The surface that this binder covers on its target, an NYN domain-containing protein from Antribacter, consists of an exposed strand, a short helix beside it and the adjoining loops. The binder is a 76-residue miniprotein.

Target sequence: MTTQRKTRHHIHILKLATGRTLHVVDVENLLGTGALTSDAVRYARQVVTRVVPFAETDATVVGVSSSQAMLALSTWHPALRVAHLGHDGADLALLDALSDDRVARFSAVTICSGDGIFADRIAAIAAQGIRTTVVAPSGCLSHRLRLAAHTVIEIPVPFHPAPATAA

Starting binder: SESLEELSEEDLKQVKGLGKEGFIIIIPPDVDEEELRRILREHLSIPERWAEKYNIEYSVERRKDGSVVIKIRKKN

Structure prediction before any mutation:
Amino acid sequence: MTTQRKTRHHIHILKLATGRTLHVVDVENLLGTGALTSDAVRYARQVVTRVVPFAETDATVVGVSSSQAMLALSTWHPALRVAHLGHDGADLALLDALSDDRVARFSAVTICSGDGIFADRIAAIAAQGIRTTVVAPSGCLSHRLRLAAHTVIEIPVPFHPAPATAA
Amino acid sequence: SESLEELSEEDLKQVKGLGKEGFIIIIPPDVDEEELRRILREHLSIPERWAEKYNIEYSVERRKDGSVVIKIRKKN
């Protein structure tokens, strides 16, 4: 079956005019830890929403690598919350959230992470004419991801040594 | 065995925090069987028995690659 390229291009242009944004949030990266608390997640949401508008018509996906974070993630709403267990699970959940079928429904995409694993995907999204914004902690944004996005916003993150692990 | 009446405080907090968008748990195929059973018990015992009472919708799907996907959300 032959795909109708002209039809897909026309639909893409109309979606850009609607102004809906898909927000994909790597909350573990923003906070520098996978040990999430309700207060930390609420703080991360406050920081991000001060620099990027989250409209009621937008969609948000928050991804983590542990199912034990479910209560903490409830403080980021509205959002689809995904716990992908296993090594690099948060990255897998968020790369899946950035699928071609999903992003085609939006005129803009925000990725809240400094991780370079997203660079190729963000570059591909930008090449489709979708506006791309990266929100990342200062000093933690990969060079490749900085070059891939149309807009880069660096947010302040307290720069302290990681807290000592409690025994 | 199934005569549990109310949710623990920890479980109730999780139910209250679900919301309409809900929560998806993806368990990769390389998780050993004992760990998988622990995760399923931890996250499905409440929806399975209390779904109508707490207005919870849930599903469990095994993907072709052997991973297990749990979807939990509040109805309407």

Every structure and every verdict on binding here comes from computation, not from measurement.

At the start, the binder's first strand pairs with the target's strand: Gly22, Ile24 and Ile26 form backbone hydrogen bonds with target Arg81, Ala83 and Leu85. Binder Phe23 rests against Met70, Leu73 and Arg81. The backbones of Gly17 and Leu18, in the binder's first helix, also bond to Arg81, while Ile39 and His43, in its second, meet Leu85 and Ser67. Mutations are always in the binder, and each mutant is compared with the parent, the best design so far.

Does isoleucine in place of Gly19, with methionine in place of Ile26, favour or disfavour binding?

Result: It is predicted to disfavour binding strongly. Met26 keeps the strand pairing and reaches target Val82 and Asp96, but the binder shifts, and the backbones of Gly17 and Leu18 lose their bonds to Arg81. New salt bridges do not make up the loss. Ile19 finds no steady contact, and its branched side chain may strain a loop that suits flexible glycine.

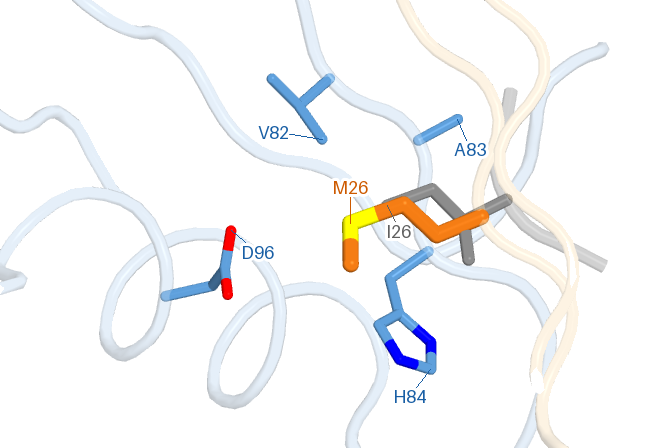
Methionine in place of Ile26, with the old side chain gray, the new one orange and target Val82, Ala83, His84 and Asp96 blue. In every panel, a dashed line is a polar contact in that particular model; the text follows the consensus of the predictions, so the two can differ.

Would aspartate in place of Gly22, with valine in place of Phe23, be a step backward?

Result: Yes, a long one, by prediction. The binder cannot be placed on the target with confidence. In the parent, Gly22 bonds to target Arg81 and Phe23 covers the hydrophobic side of the target helix, so either mutation could be responsible.

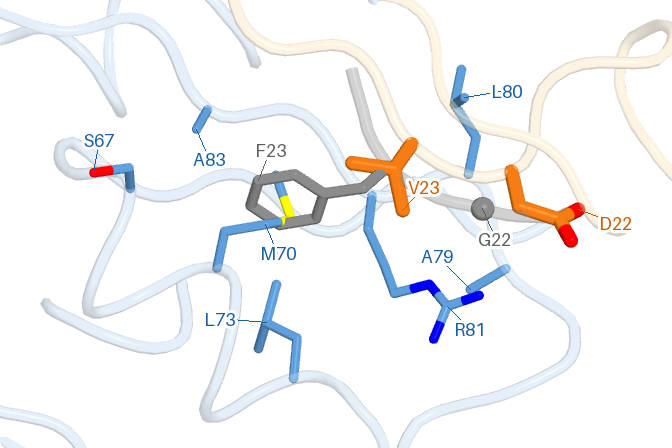
Aspartate at 22 and valine at 23, near target Met70, Leu73 and Arg81.

How would the binder fare with leucine in place of Phe23, glutamate in place of Ile24 and isoleucine in place of His43?

Result: Worse than the parent, the prediction says. Leu23 touches target Met70 and Arg81 but misses Leu73. Glu24 preserves the strand pairing, though it sets a charge against hydrophobic Leu80 and Val82. Ile43 gives up the hydrogen bond to Ser67, and the hold on Arg81 loosens too.

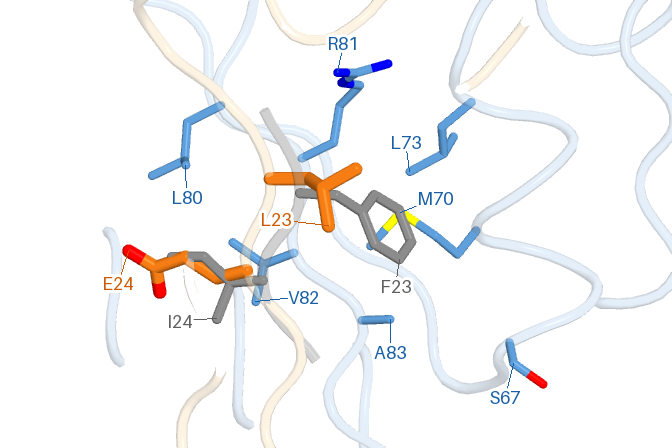
Leucine at 23 and glutamate at 24, near target Met70, Leu73, Leu80 and Val82.

Is it worth putting phenylalanine in place of Leu18 and tyrosine in place of Ile24?

Result: Probably not; binding is predicted to fall. Phe18 still bonds to target Arg81 through its backbone, and Tyr24 keeps the strand pairing and the packing against Leu80 and Val82. The contacts leave the decline unexplained.

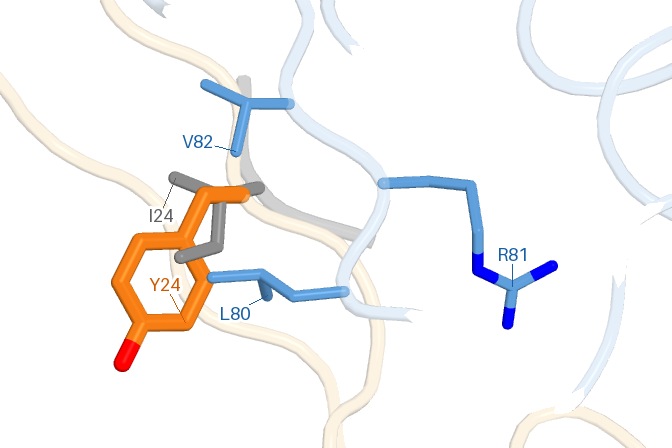
Tyrosine at 24, beside target Leu80, Arg81 and Val82.

Is the mutant with leucine in place of Phe23 and glutamate in place of Arg38 a stronger or weaker binder?

Result: Much weaker, as modelled, and no reliable bound arrangement emerges. Binder Arg38, in the second helix, has no steady target contact in the parent. Losing the ring at 23 is the more direct suspect, although the charge reversal could affect the binder's own fold.

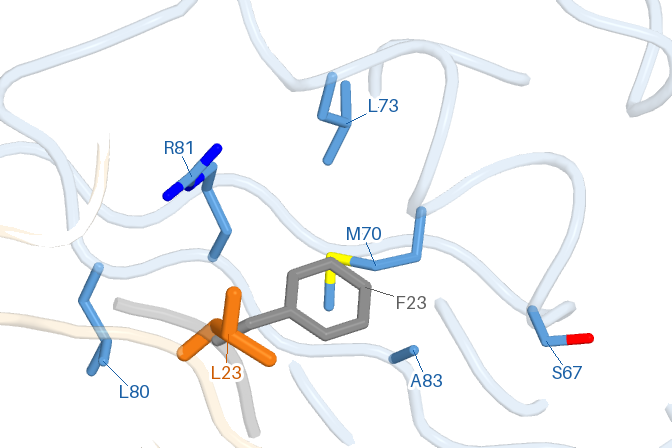
Leucine at 23, near target Met70, Leu73 and Arg81.

Are alanine in place of Gly17, leucine in place of Ile24 and serine in place of His43 together positive, negative or null for affinity?

Result: Null, by prediction. Ala17 keeps its backbone bond to target Arg81 and adds packing against Ser74 and His77. Leu24 holds Val82 but lets go of Leu80, and Ser43 only grazes Ser67. Gains and losses may cancel, and the starting design remains the parent.

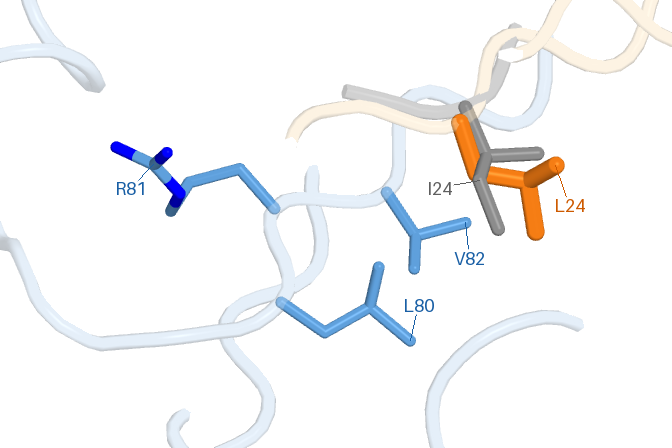
Leucine at 24, beside target Leu80, Arg81 and Val82.

Does threonine in place of Gly19, with aspartate in place of Glu21, favour or disfavour binding?

Result: It disfavours predicted binding by a wide margin. The shorter Asp21 bonds to the backbone of target Ala79 but no longer reaches Leu80, and Thr19 merely brushes the target. As with isoleucine at 19, binder Leu18 loses its bond to Arg81, suggesting that this loop may need its glycine.

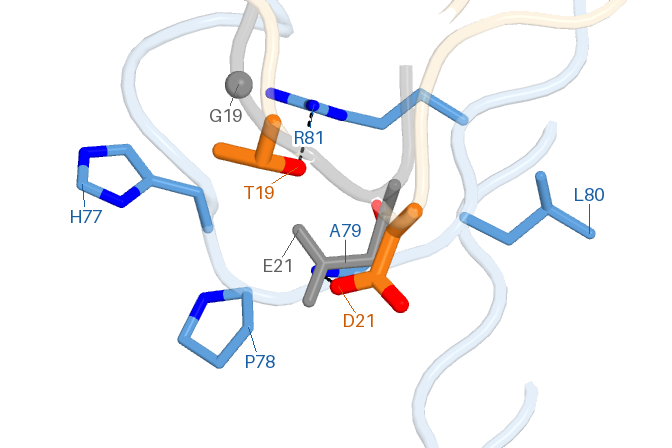
Threonine at 19 and aspartate at 21, near target His77, Ala79, Leu80 and Arg81.

Would leucine in place of Lys13, with isoleucine in place of Gln14, be a step backward?

Result: No, a predicted step forward. The original residues, in the first helix, hardly reach the target. Now Leu13 packs against target Leu71, and Ile14 against Met70 and Leu71. Covering these hydrophobic side chains plausibly outweighs the loss of the hydrogen bond from binder His43 to Ser67. This mutant becomes the parent.

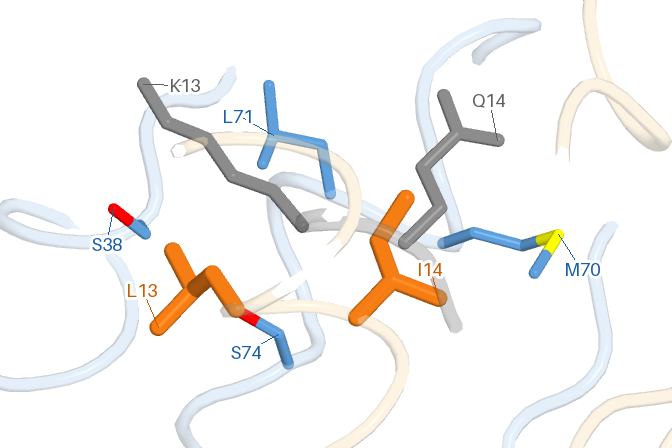
Leucine at 13 and isoleucine at 14, near target Met70, Leu71 and Ser74.

How would the binder fare with methionine in place of Glu21 and valine in place of Ile39?

Result: Better than the parent, in the calculation. Ile39 only skims target Leu85 in the parent, whereas the smaller Val39 settles against it, and binder Glu42 gains a hydrogen bond to Gln68. Met21 retains Ala79 and Leu80 but drops Pro78. The second helix may be seated better. Both mutations are carried forward.

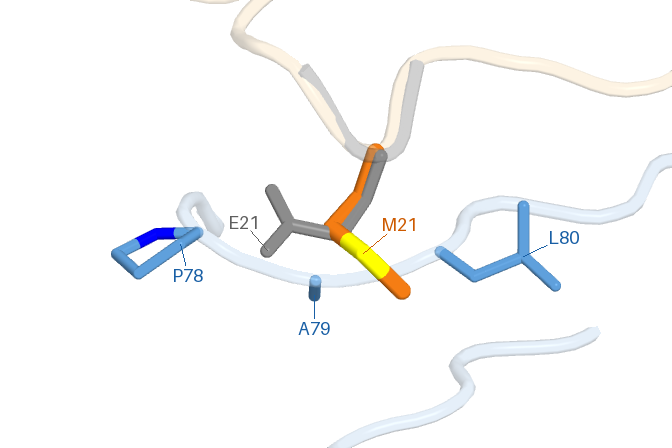
Methionine at 21, beside target Pro78, Ala79 and Leu80.

Is it worth putting valine in place of Ile14 and alanine in place of Met21?

Result: Not for binding; little change is expected. Val14 still covers target Met70 and Leu71, so a smaller branched side chain seems adequate. Ala21 keeps only Leu80, and the bond from binder Glu42 to Gln68 disappears at no evident cost. The parent stays.

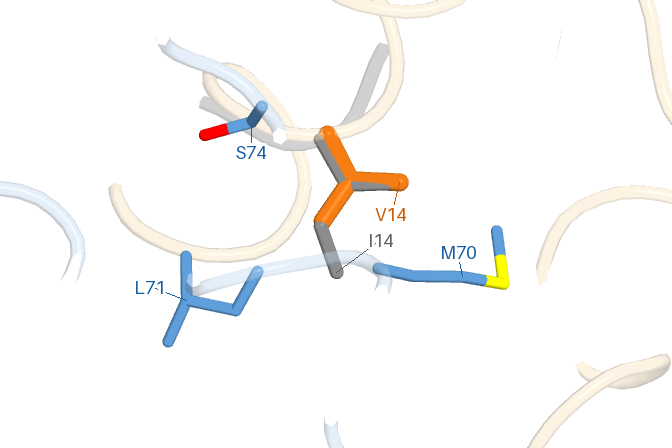
Valine at 14, near target Met70, Leu71 and Ser74.

Is the mutant with serine in place of Leu13 and tyrosine in place of Phe23 stronger or weaker?

Result: Far weaker, by prediction. Ser13 trades packing on target Leu71 for a hydrogen bond to Ser74. Tyr23 loses Leu73, perhaps because its hydroxyl suits this hydrophobic spot poorly. Binder Ile14 and Ile72 also come away from Met70, and Val39 from Leu85.

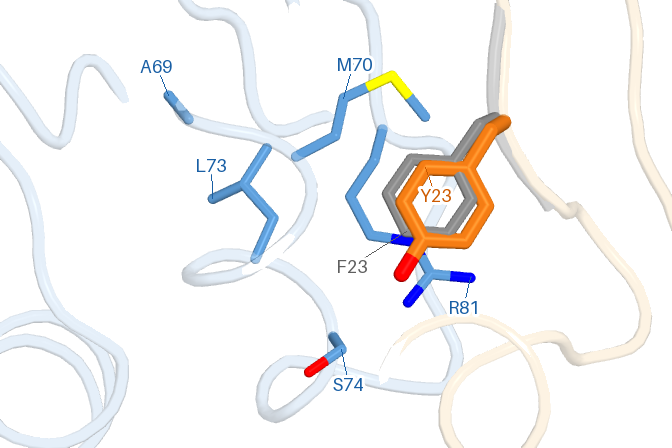
Tyrosine at 23, near target Met70, Leu73 and Arg81.

Are leucine in place of Phe23 and phenylalanine in place of Glu42 together positive, negative or null for affinity?

Result: Strongly negative, as computed. Leu23 again falls short of target Leu73, and Phe42 gives up the bond to Gln68 without finding a steady partner. The binder gains contacts at Ser67 and Leu85, but its first helix loses packing on Met70 and Leu71.

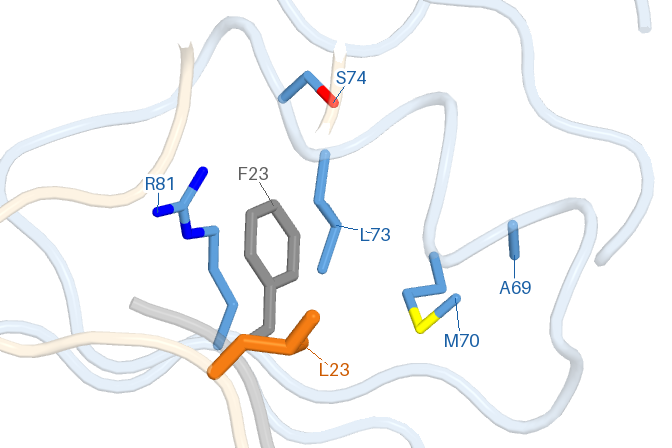
Leucine at 23, near target Ala69, Met70, Leu73 and Arg81.

Does the combination of valine in place of Glu10, serine in place of Phe23 and glutamine in place of Glu42 favour or disfavour binding?

Result: It is expected to disfavour binding heavily. Val10 packs on target Leu71 as glutamate does, and Gln42 bonds to Ser67 instead of Gln68. Small, polar Ser23 touches only Met70, probably leaving the ring's space unfilled. Binder Ile14, Leu18 and Val39 also lose contacts.

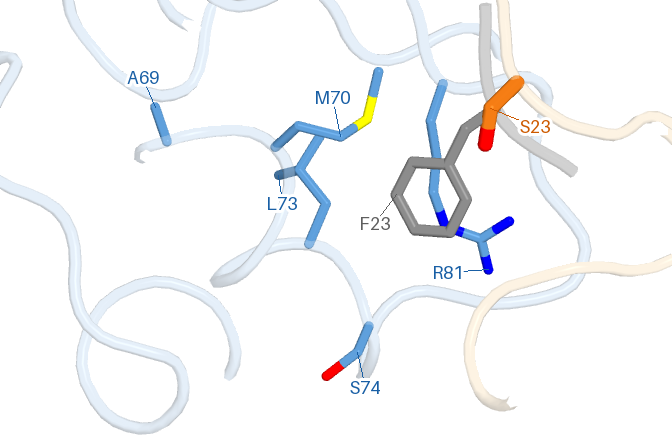
Serine at 23, near target Met70, Leu73 and Arg81.

Would valine in place of Leu13, tryptophan in place of Phe23 and phenylalanine in place of Glu42 be a step backward?

Result: Yes, predicted binding worsens sharply. Trp23 keeps the phenylalanine's partners and adds target Ala83, yet binder His43 and Ile72 lose Met70, possibly crowded off by the larger ring. Val13 scarcely reaches Leu71, and Phe42 loses the bond to Gln68. Touching Leu73 is evidently no guarantee of a good fit.

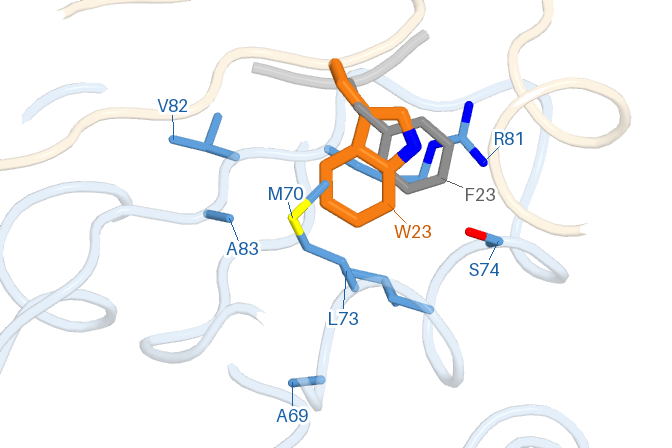
Tryptophan at 23, near target Met70, Leu73, Arg81 and Ala83.

How would the binder fare with leucine in place of Ile14 and lysine in place of Ile25?

Result: Far worse than the parent, as modelled. Leu14 loses the packing on target Met70 and Leu71 that isoleucine and valine both provide, so shape may matter as well as hydrophobicity. Lys25 reaches Ser67 and Leu85, but brings a charge to a strand position near Met70 and Ala83. Binder Leu13, Val39 and Glu42 lose their contacts too.

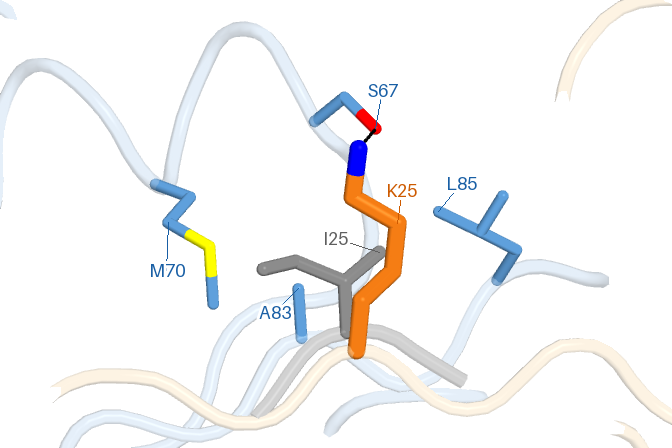
Lysine at 25, near target Ser67, Met70, Ala83 and Leu85.

Is it worth putting glutamate in place of Asp11, lysine in place of Leu13 and glutamate in place of Met21?

Result: Probably, yes; a gain in binding is predicted. Lys13 and Glu21 restore the starting residues and keep the packing, on target Leu71 and on Ala79 and Leu80 respectively, presumably through their hydrocarbon stems. Position 11 has no steady target contact before or after. The contacts do not account for the gain, but this mutant becomes the parent.

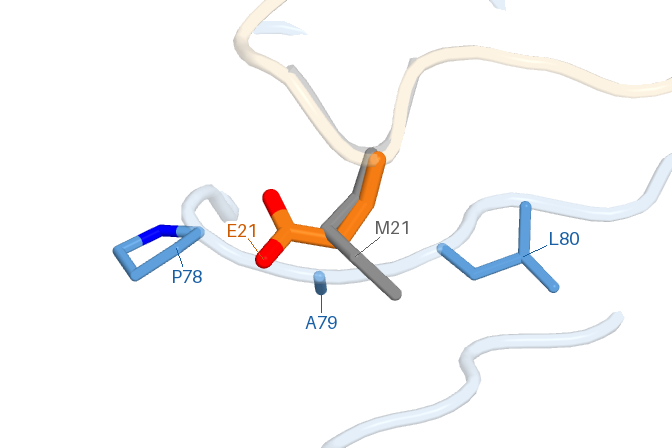
Glutamate at 21, beside target Pro78, Ala79 and Leu80.

Is the mutant with leucine in place of Lys16, threonine in place of Gly22 and arginine in place of Val39 stronger or weaker?

Result: Much weaker, by prediction. Thr22 pairs with the backbone of target Arg81 but loses glycine's additional bond to that residue. Long, charged Arg39 only glances off Leu85, and Leu16 makes no steady contact. The binder shifts, and its first helix loses packing on Met70 and Leu71.

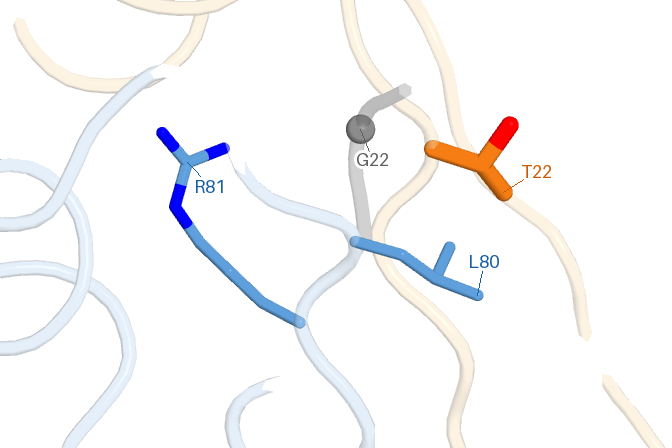
Threonine at 22, beside target Leu80 and Arg81.

The best design overall is therefore the standing parent, with glutamate in place of Asp11, isoleucine in place of Gln14 and valine in place of Ile39. Its interface is modelled with confidence, and its predicted binding is far better than that of the starting design.

Final binder: SESLEELSEEELKIVKGLGKEGFIIIIPPDVDEEELRRVLREHLSIPERWAEKYNIEYSVERRKDGSVVIKIRKKN

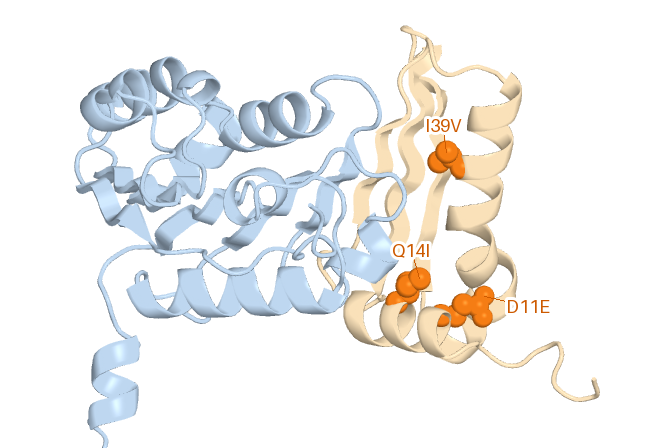
The final complex, with the target pale blue, the binder pale orange and side chains that differ from the start as orange spheres.

Against this target, the predictions favour a binder that pairs its backbone with Arg81, Ala83 and Leu85 through positions 22, 24 and 26, and also bonds to Arg81 from 17 and 18. They favour phenylalanine at 23 against Met70, Leu73 and Arg81, isoleucine or valine at 14 over Met70 and Leu71, isoleucine or leucine at 24 by Val82, and valine at 39 on Leu85. Positions 13 and 21 can pack with long, charged side chains.

The predictions argue against replacing Phe23, Gly19 or Gly22, against charge at 24, 25 or 39, and against leucine at 14 or an aromatic ring at 24 or 42. Each of these mutations comes with others, so the warnings are inferences, with Phe23 the best supported.